Designing a nanobody against a T9SS C-terminal target domain-containing protein

The target, from the Bacteroidota/Chlorobiota group: MDIVKPSAGDKPSDYSLNQNYPNPFNPTTTISYSIKSAGDVTLKVYDMLGTEVANLVNERQEAGNYSIEFNAAELPSGIYVYRLASGNFMETKKLVLLK

The starting nanobody, numbered sequentially rather than by an antibody scheme: QVQLQESGGGLVQPGGSLRLSCTASESFSRFNRLGWYRQISGKERELVARIHIFITKIDYSDSVKGRFTITRDNTKNTVYLQMNSLKRGDTAVYYCNAEPIPSYGDGDIWGQGTQVTVSS

This is the structural model for those sequences.
Amino acid sequence: MDIVKPSAGDKPSDYSLNQNYPNPFNPTTTISYSIKSAGDVTLKVYDMLGTEVANLVNERQEAGNYSIEFNAAELPSGIYVYRLASGNFMETKKLVLLK
Amino acid sequence: QVQLQESGGGLVQPGGSLRLSCTASESFSRFNRLGWYRQISGKERELVARIHIFITKIDYSDSVKGRFTITRDNTKNTVYLQMNSLKRGDTAVYYCNAEPIPSYGDGDIWGQGTQVTVSS
């Protein structure tokens, strides 16, 4: 199940996780990331207690640039953490939901 | 224990419409996906329509695109399946299904099913 790929012709040279935009957001925001090498990819959201509250990506993805729209309408306002993991790469960022 | 309560099935003539409802006993915030499957007699259960709670995505099977619409009412923890232009081939037991976030449970949750019969 593919997420929208913003650029099909360019292969990224590295993994990356971008800050979501807009941030703060209400209730939707865009999260962009890059995958250097094909493999299993997870993108999960956690609350400040470390509890998983959403699973946005959990699938095998090819190398490429990706963008998804996170809809947090069901979550209360607050600070959350989103984490991208693929192979040995792992990066975490904060997002701020202001409803 | 999370439960899914279905309603709205019945007998309808070809070309008619039905609206199925499924109410979850818990907030949609506990699920990644929620939707409808059906089992046509003699066949395997198949996806009909599914919403994703935390991303902007709705899945429809090809056989129902343009005829069926899935919607939700977050204030009532209810998902609806509007079924228009029904055909005899839509006759099946329709099941509500929810995929929980792993911290809230293992495995999918299923309703008991509601029969839809399209016959003249």

All structures and binding effects here are predictions from computer models, not measurements.

The starting design is our first template, the best design so far. Its T56, in CDR2, hydrogen-bonds to and rests against the target's E69. How does T56S stack up against it? Behind it in predicted binding. No reliable pose emerges. Serine keeps the hydroxyl, so the missing methyl group may have helped with packing.

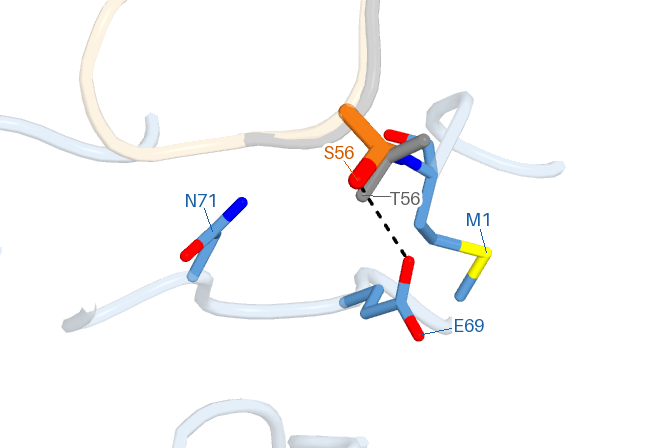
T56S near the target's M1, E69 and N71, with the old side chain gray, the new one orange and target residues blue. In every panel, a dashed line is a polar contact in that particular model; the discussion ignores those that don't recur across predictions.

The binder's F54, also in CDR2, lies against the target's A54, F70 and L75 and makes a backbone hydrogen bond with N71. Would F54Y hurt the binder's grip? No, it is predicted to improve it greatly, and this design becomes the template. Tyrosine keeps those contacts and adds the target's E74, probably because a ring with a polar tip suits a hydrophobic patch with an acidic edge. Elsewhere, the binder's N32 settles against the target's N55, while its F28 loses contact with E74 and its S103 loses a hydrogen bond to E52.

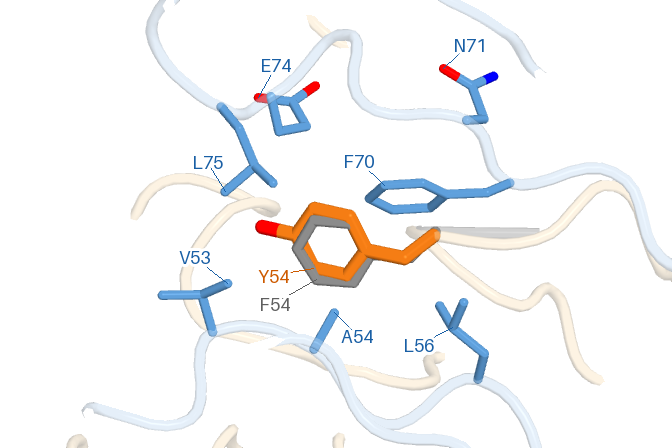
F54Y among the target's A54, F70, N71, E74 and L75.

In CDR3, I101 leans on the target's V53. Is I101L bad news for binding? Yes, the prediction is weaker. Leucine touches both V53 and A54 on the target, and the binder's I55 reaches the target's I68. These added contacts do not explain the loss, though isoleucine's shape may simply fit better.

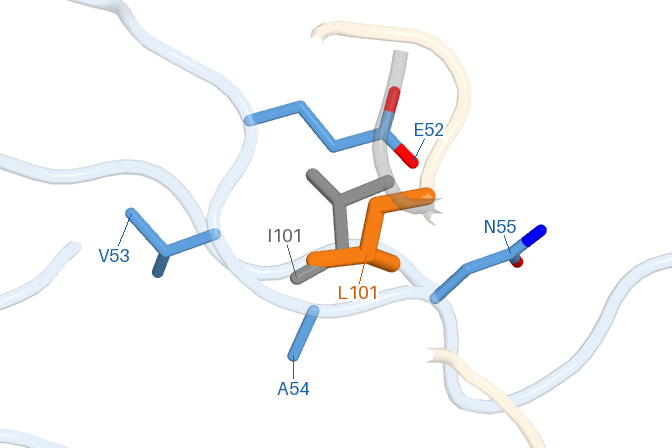
I101L beside the target's V53 and A54.

N32, in CDR1, sits against the target's N55 and hydrogen-bonds to its backbone. Is binding impaired by N32L? Yes, severely in the model, which finds no dependable pose. Leucine is about the same size as asparagine, but its side chain cannot form that bond, a likely cause.

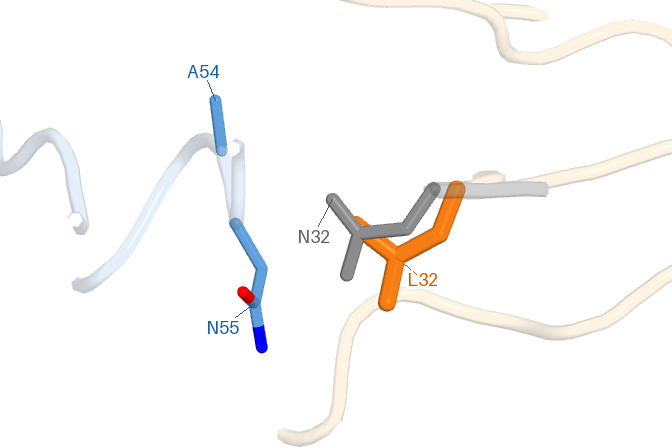
N32L beside the target's A54 and N55.

Back at the binder's I101, against the target's V53, how does I101F compare with the template? It is predicted to fall far behind, without a convincing pose. The ring may be too bulky for a spot that seems particular about shape.

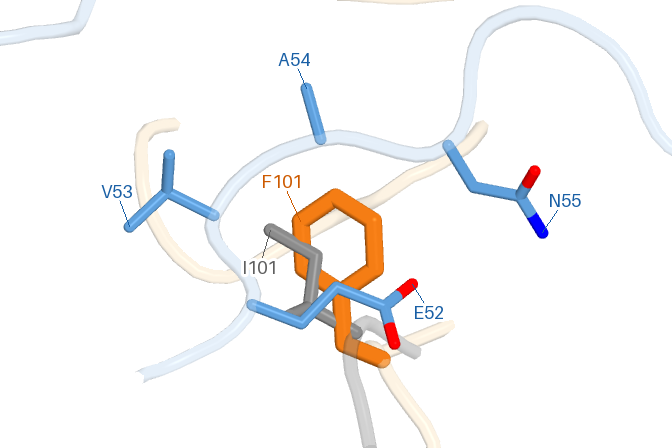
I101F near the target's E52, V53, A54 and N55.

In the template, R33 of CDR1 hydrogen-bonds to the backbone of the target's N55, T56 bonds to E69 through both backbone and side chain, and I101 meets V53. Would R33Q, T56S and I101T together hurt the grip? Yes, they should weaken it. Q33 has no lasting contact, and T101 only grazes V53. S56 retains the bonds to E69 and also touches the target's D2, so serine can hold this position. The lost contacts may matter, but no single edit can be blamed.

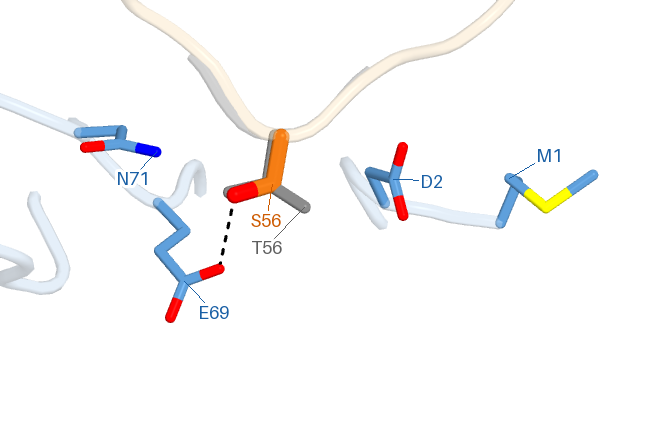
T56S near the target's M1, D2, E69 and N71.

The binder's N32 bonds to the target's N55, while its I53 brushes N71 and E74 and its S103 brushes T51 and E52. Is combining N32R, I53R and S103D bad news? Yes, very bad news for predicted binding, and no pose can be trusted. Two long arginines could crowd the interface, and aspartate could repel the target's E52, but these effects cannot be separated.

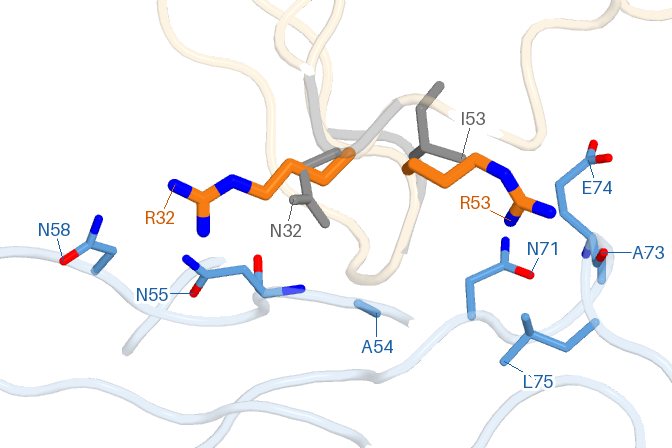
I53R and N32R laid onto the earlier design's pose, near the target's N55, N58, N71 and E74.

Consider the binder's R33, bonded to the target's N55, T56, bonded to E69, and S103, at the fringe of T51 and E52. Is binding impaired by R33E, T56H and S103A together? Yes, the computed loss is large, and the complex has no clear arrangement. Reversing a charge near an acidic surface and putting a ring at position 56 are both plausible causes.

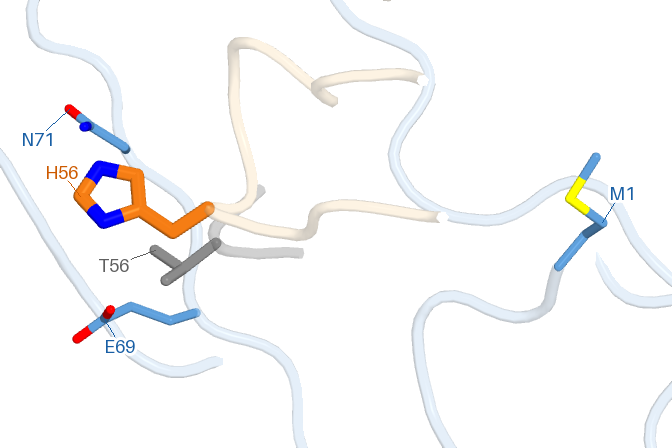
T56H near the target's M1, E69 and N71.

S29, in CDR1, rests on the target's E74. How does S29E stack up against the template? Far behind it, by prediction. The glutamate still touches E74, which suggests that the trouble is two negative charges held side by side.

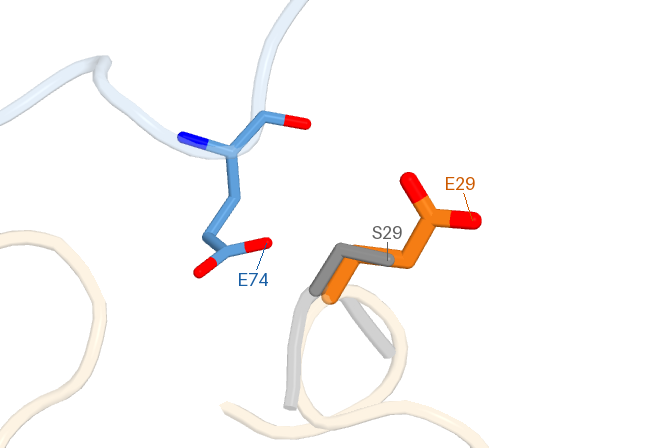
S29E beside the target's E74.

Would N32T hurt the grip, given the asparagine's bond to the backbone of the target's N55? Yes, binding is expected to weaken. Threonine makes only glancing contact with N55, and the binder's S29 leaves E74, although its I55 gains the target's I68. Polarity alone seems insufficient, as threonine is probably too short to make asparagine's bond.

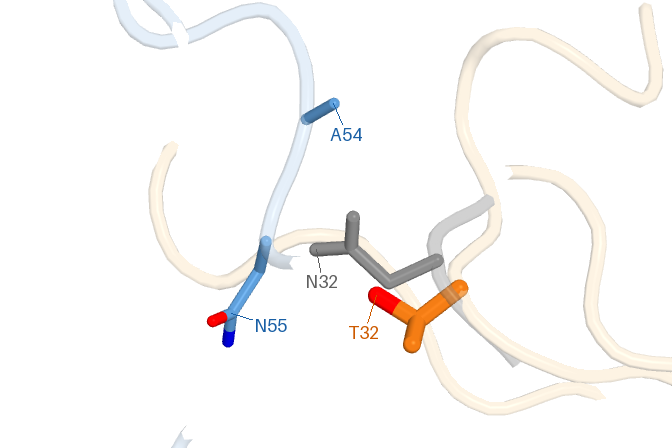
N32T beside the target's A54 and N55.

The binder's R33 bonds to the target's N55, its I55 lies against L56, and its S103 skims T51 and E52. Is the combination of R33Y, I55V and S103K bad news? No, it is predicted to be good news, and all three edits enter the template. Y33 has no stable contact, V55 still meets L56, and K103 just reaches T51. The contacts do not account for the gain. Valine may sit more comfortably, or lysine may complement the acidic surface, but neither is tested alone.

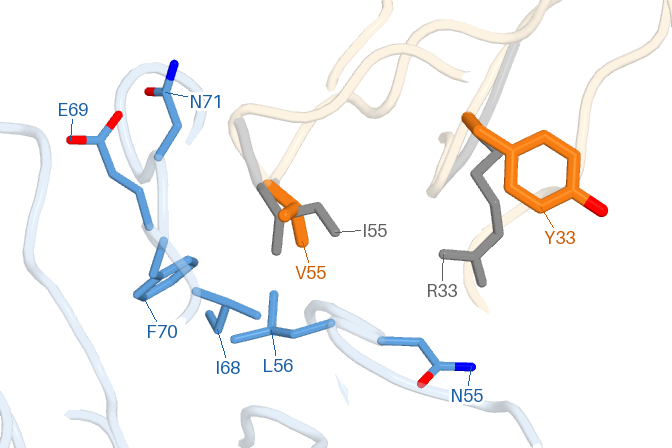
I55V and R33Y near the target's N55, L56, I68 and F70.

P102, in CDR3, sits against the target's E52. Is binding impaired by P102F? Yes, in the model it is. Phenylalanine keeps that contact and the binder's I101 joins it, but S29 loses the target's E74 and N32 no longer nestles against N55. Proline's rigidity may help set the loop, and with it the angle of the whole binder.

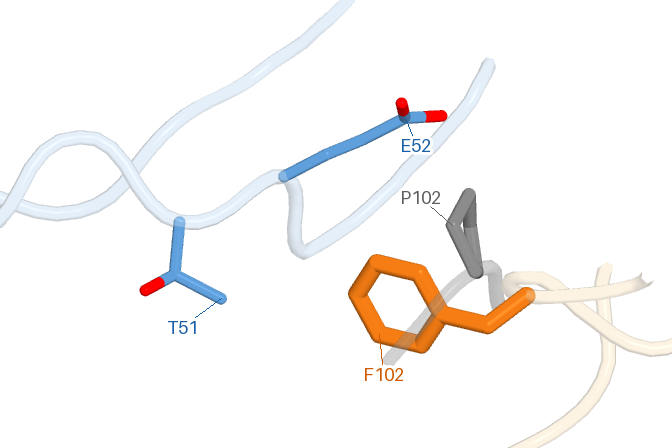
P102F beside the target's T51 and E52.

The binder's Y54 touches the target's A54, F70, E74 and L75 and shares a backbone bond with N71. How does Y54F fare against the template? It comes out behind in predicted binding. Phenylalanine keeps every contact here, including E74, so the contacts alone do not explain the difference. The comparison points to the hydroxyl, perhaps because it suits the polar rim of the patch.

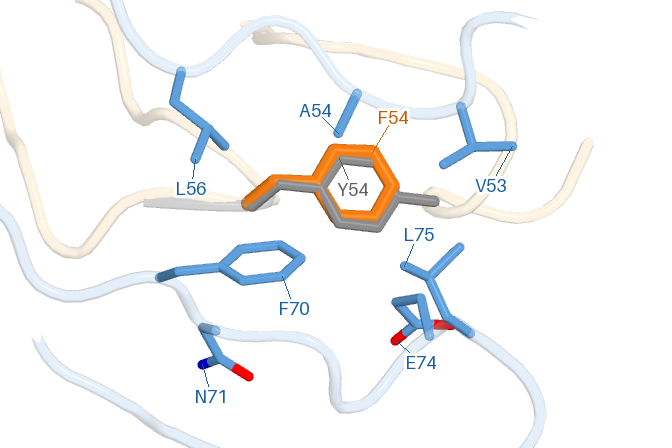
Y54F among the target's A54, F70, N71, E74 and L75.

The binder's I53, in CDR2, only lightly touches the target's N71 and E74. Would I53V hurt the grip? Yes, the predicted damage is large, with no reliable pose. Such faint contacts hardly explain this. Isoleucine may instead support the loop that presents Y54.

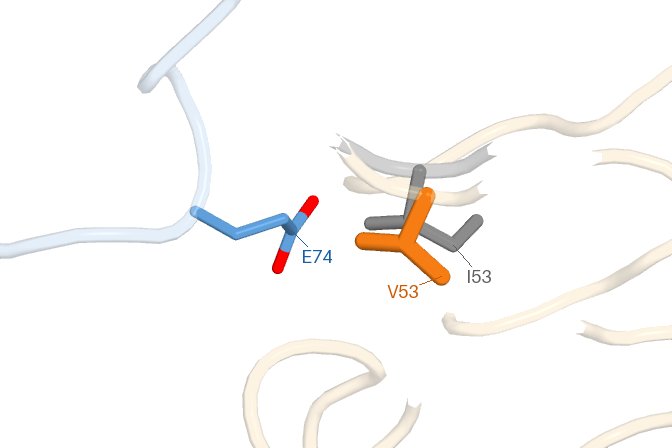
I53V near the target's E74.

T56 holds the target's E69 through packing and through backbone and side-chain hydrogen bonds. Is T56H alone bad news? Yes, it is expected to weaken binding sharply, and the model settles on no pose. The ring probably cannot reproduce threonine's close fit. This edit could have been enough to spoil the earlier design that contained it.

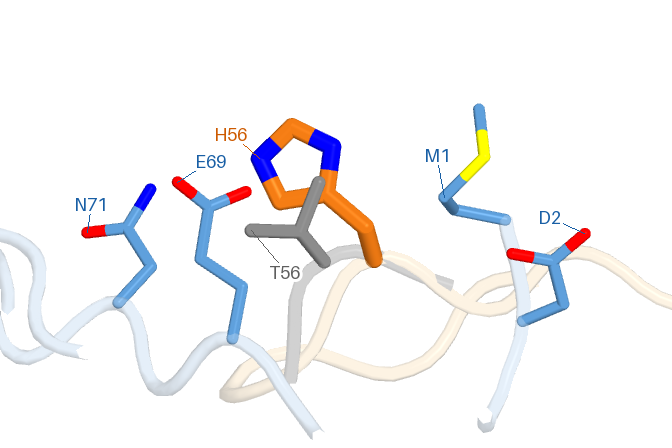
T56H near the target's M1, D2, E69 and N71.

The binder's V55 meets the target's L56, P102 meets E52, and K103 grazes T51. Is binding impaired by V55Y, P102N and K103N together? Yes, heavily in the prediction, which offers no credible pose. The design adds bulk beside the target's L56, loosens CDR3 and removes a positive charge, and any of these could contribute.

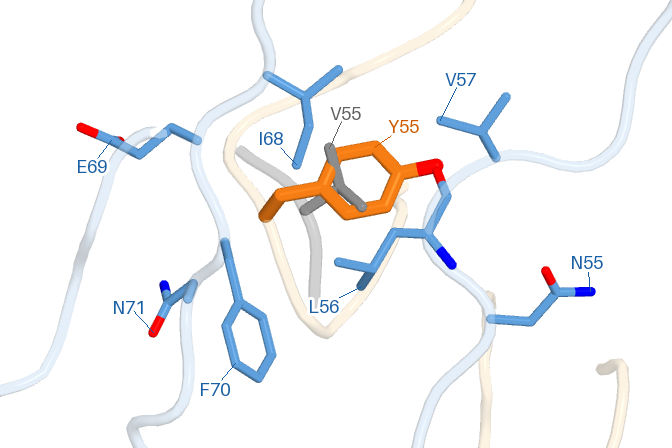
V55Y laid onto the earlier design's pose, near the target's L56, I68 and F70.

The binder's Y33 makes no consistent contact with the target. How does Y33R stack up against the template? Ahead of it in predicted binding, so the edit is kept. Arginine restores the hydrogen bond to the backbone of the target's N55, the likely source of the gain. This suggests that the earlier triple edit succeeded despite R33Y, through I55V, S103K or both.

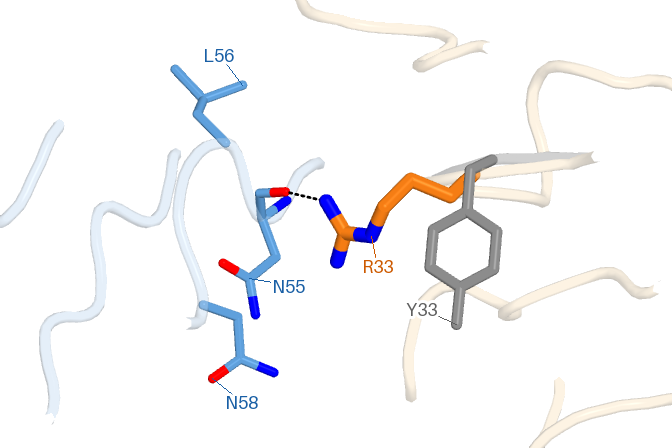
Y33R near the target's N55, L56 and N58.

That design is the best overall. It carries F54Y, I55V and S103K, has a confidently modelled interface, and is predicted to bind far better than the start.

Its sequence is: QVQLQESGGGLVQPGGSLRLSCTASESFSRFNRLGWYRQISGKERELVARIHIYVTKIDYSDSVKGRFTITRDNTKNTVYLQMNSLKRGDTAVYYCNAEPIPKYGDGDIWGQGTQVTVSS

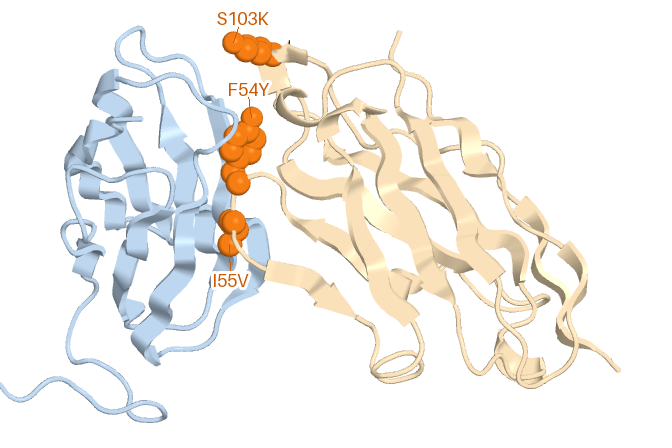
The final complex, with the target pale blue, the binder pale orange and side chains that differ from the start as orange spheres.

So what does this target want? The predictions favor tyrosine at binder position 54, covering the target's A54, F70, E74 and L75 while its backbone pairs with N71. Around it they favor isoleucine at 53, a compact hydrophobic residue such as valine at 55 against the target's L56, and threonine at 56 for E69. In CDR1, asparagine at 32 and arginine at 33 suit the backbone of the target's N55, and a small neutral serine at 29 suits E74. In CDR3, they favor isoleucine at 101 against the target's V53 and proline at 102 against E52. Lysine at 103 is compatible, though its own contribution is uncertain.

The predictions argue against a negative charge beside the target's E74, rings at binder positions 56, 101 and 102, and losing the hydrogen bonds to the target's N55. Even conservative swaps at binder positions 53, 56 and 101 cost predicted binding, so fit appears to matter more than added contacts.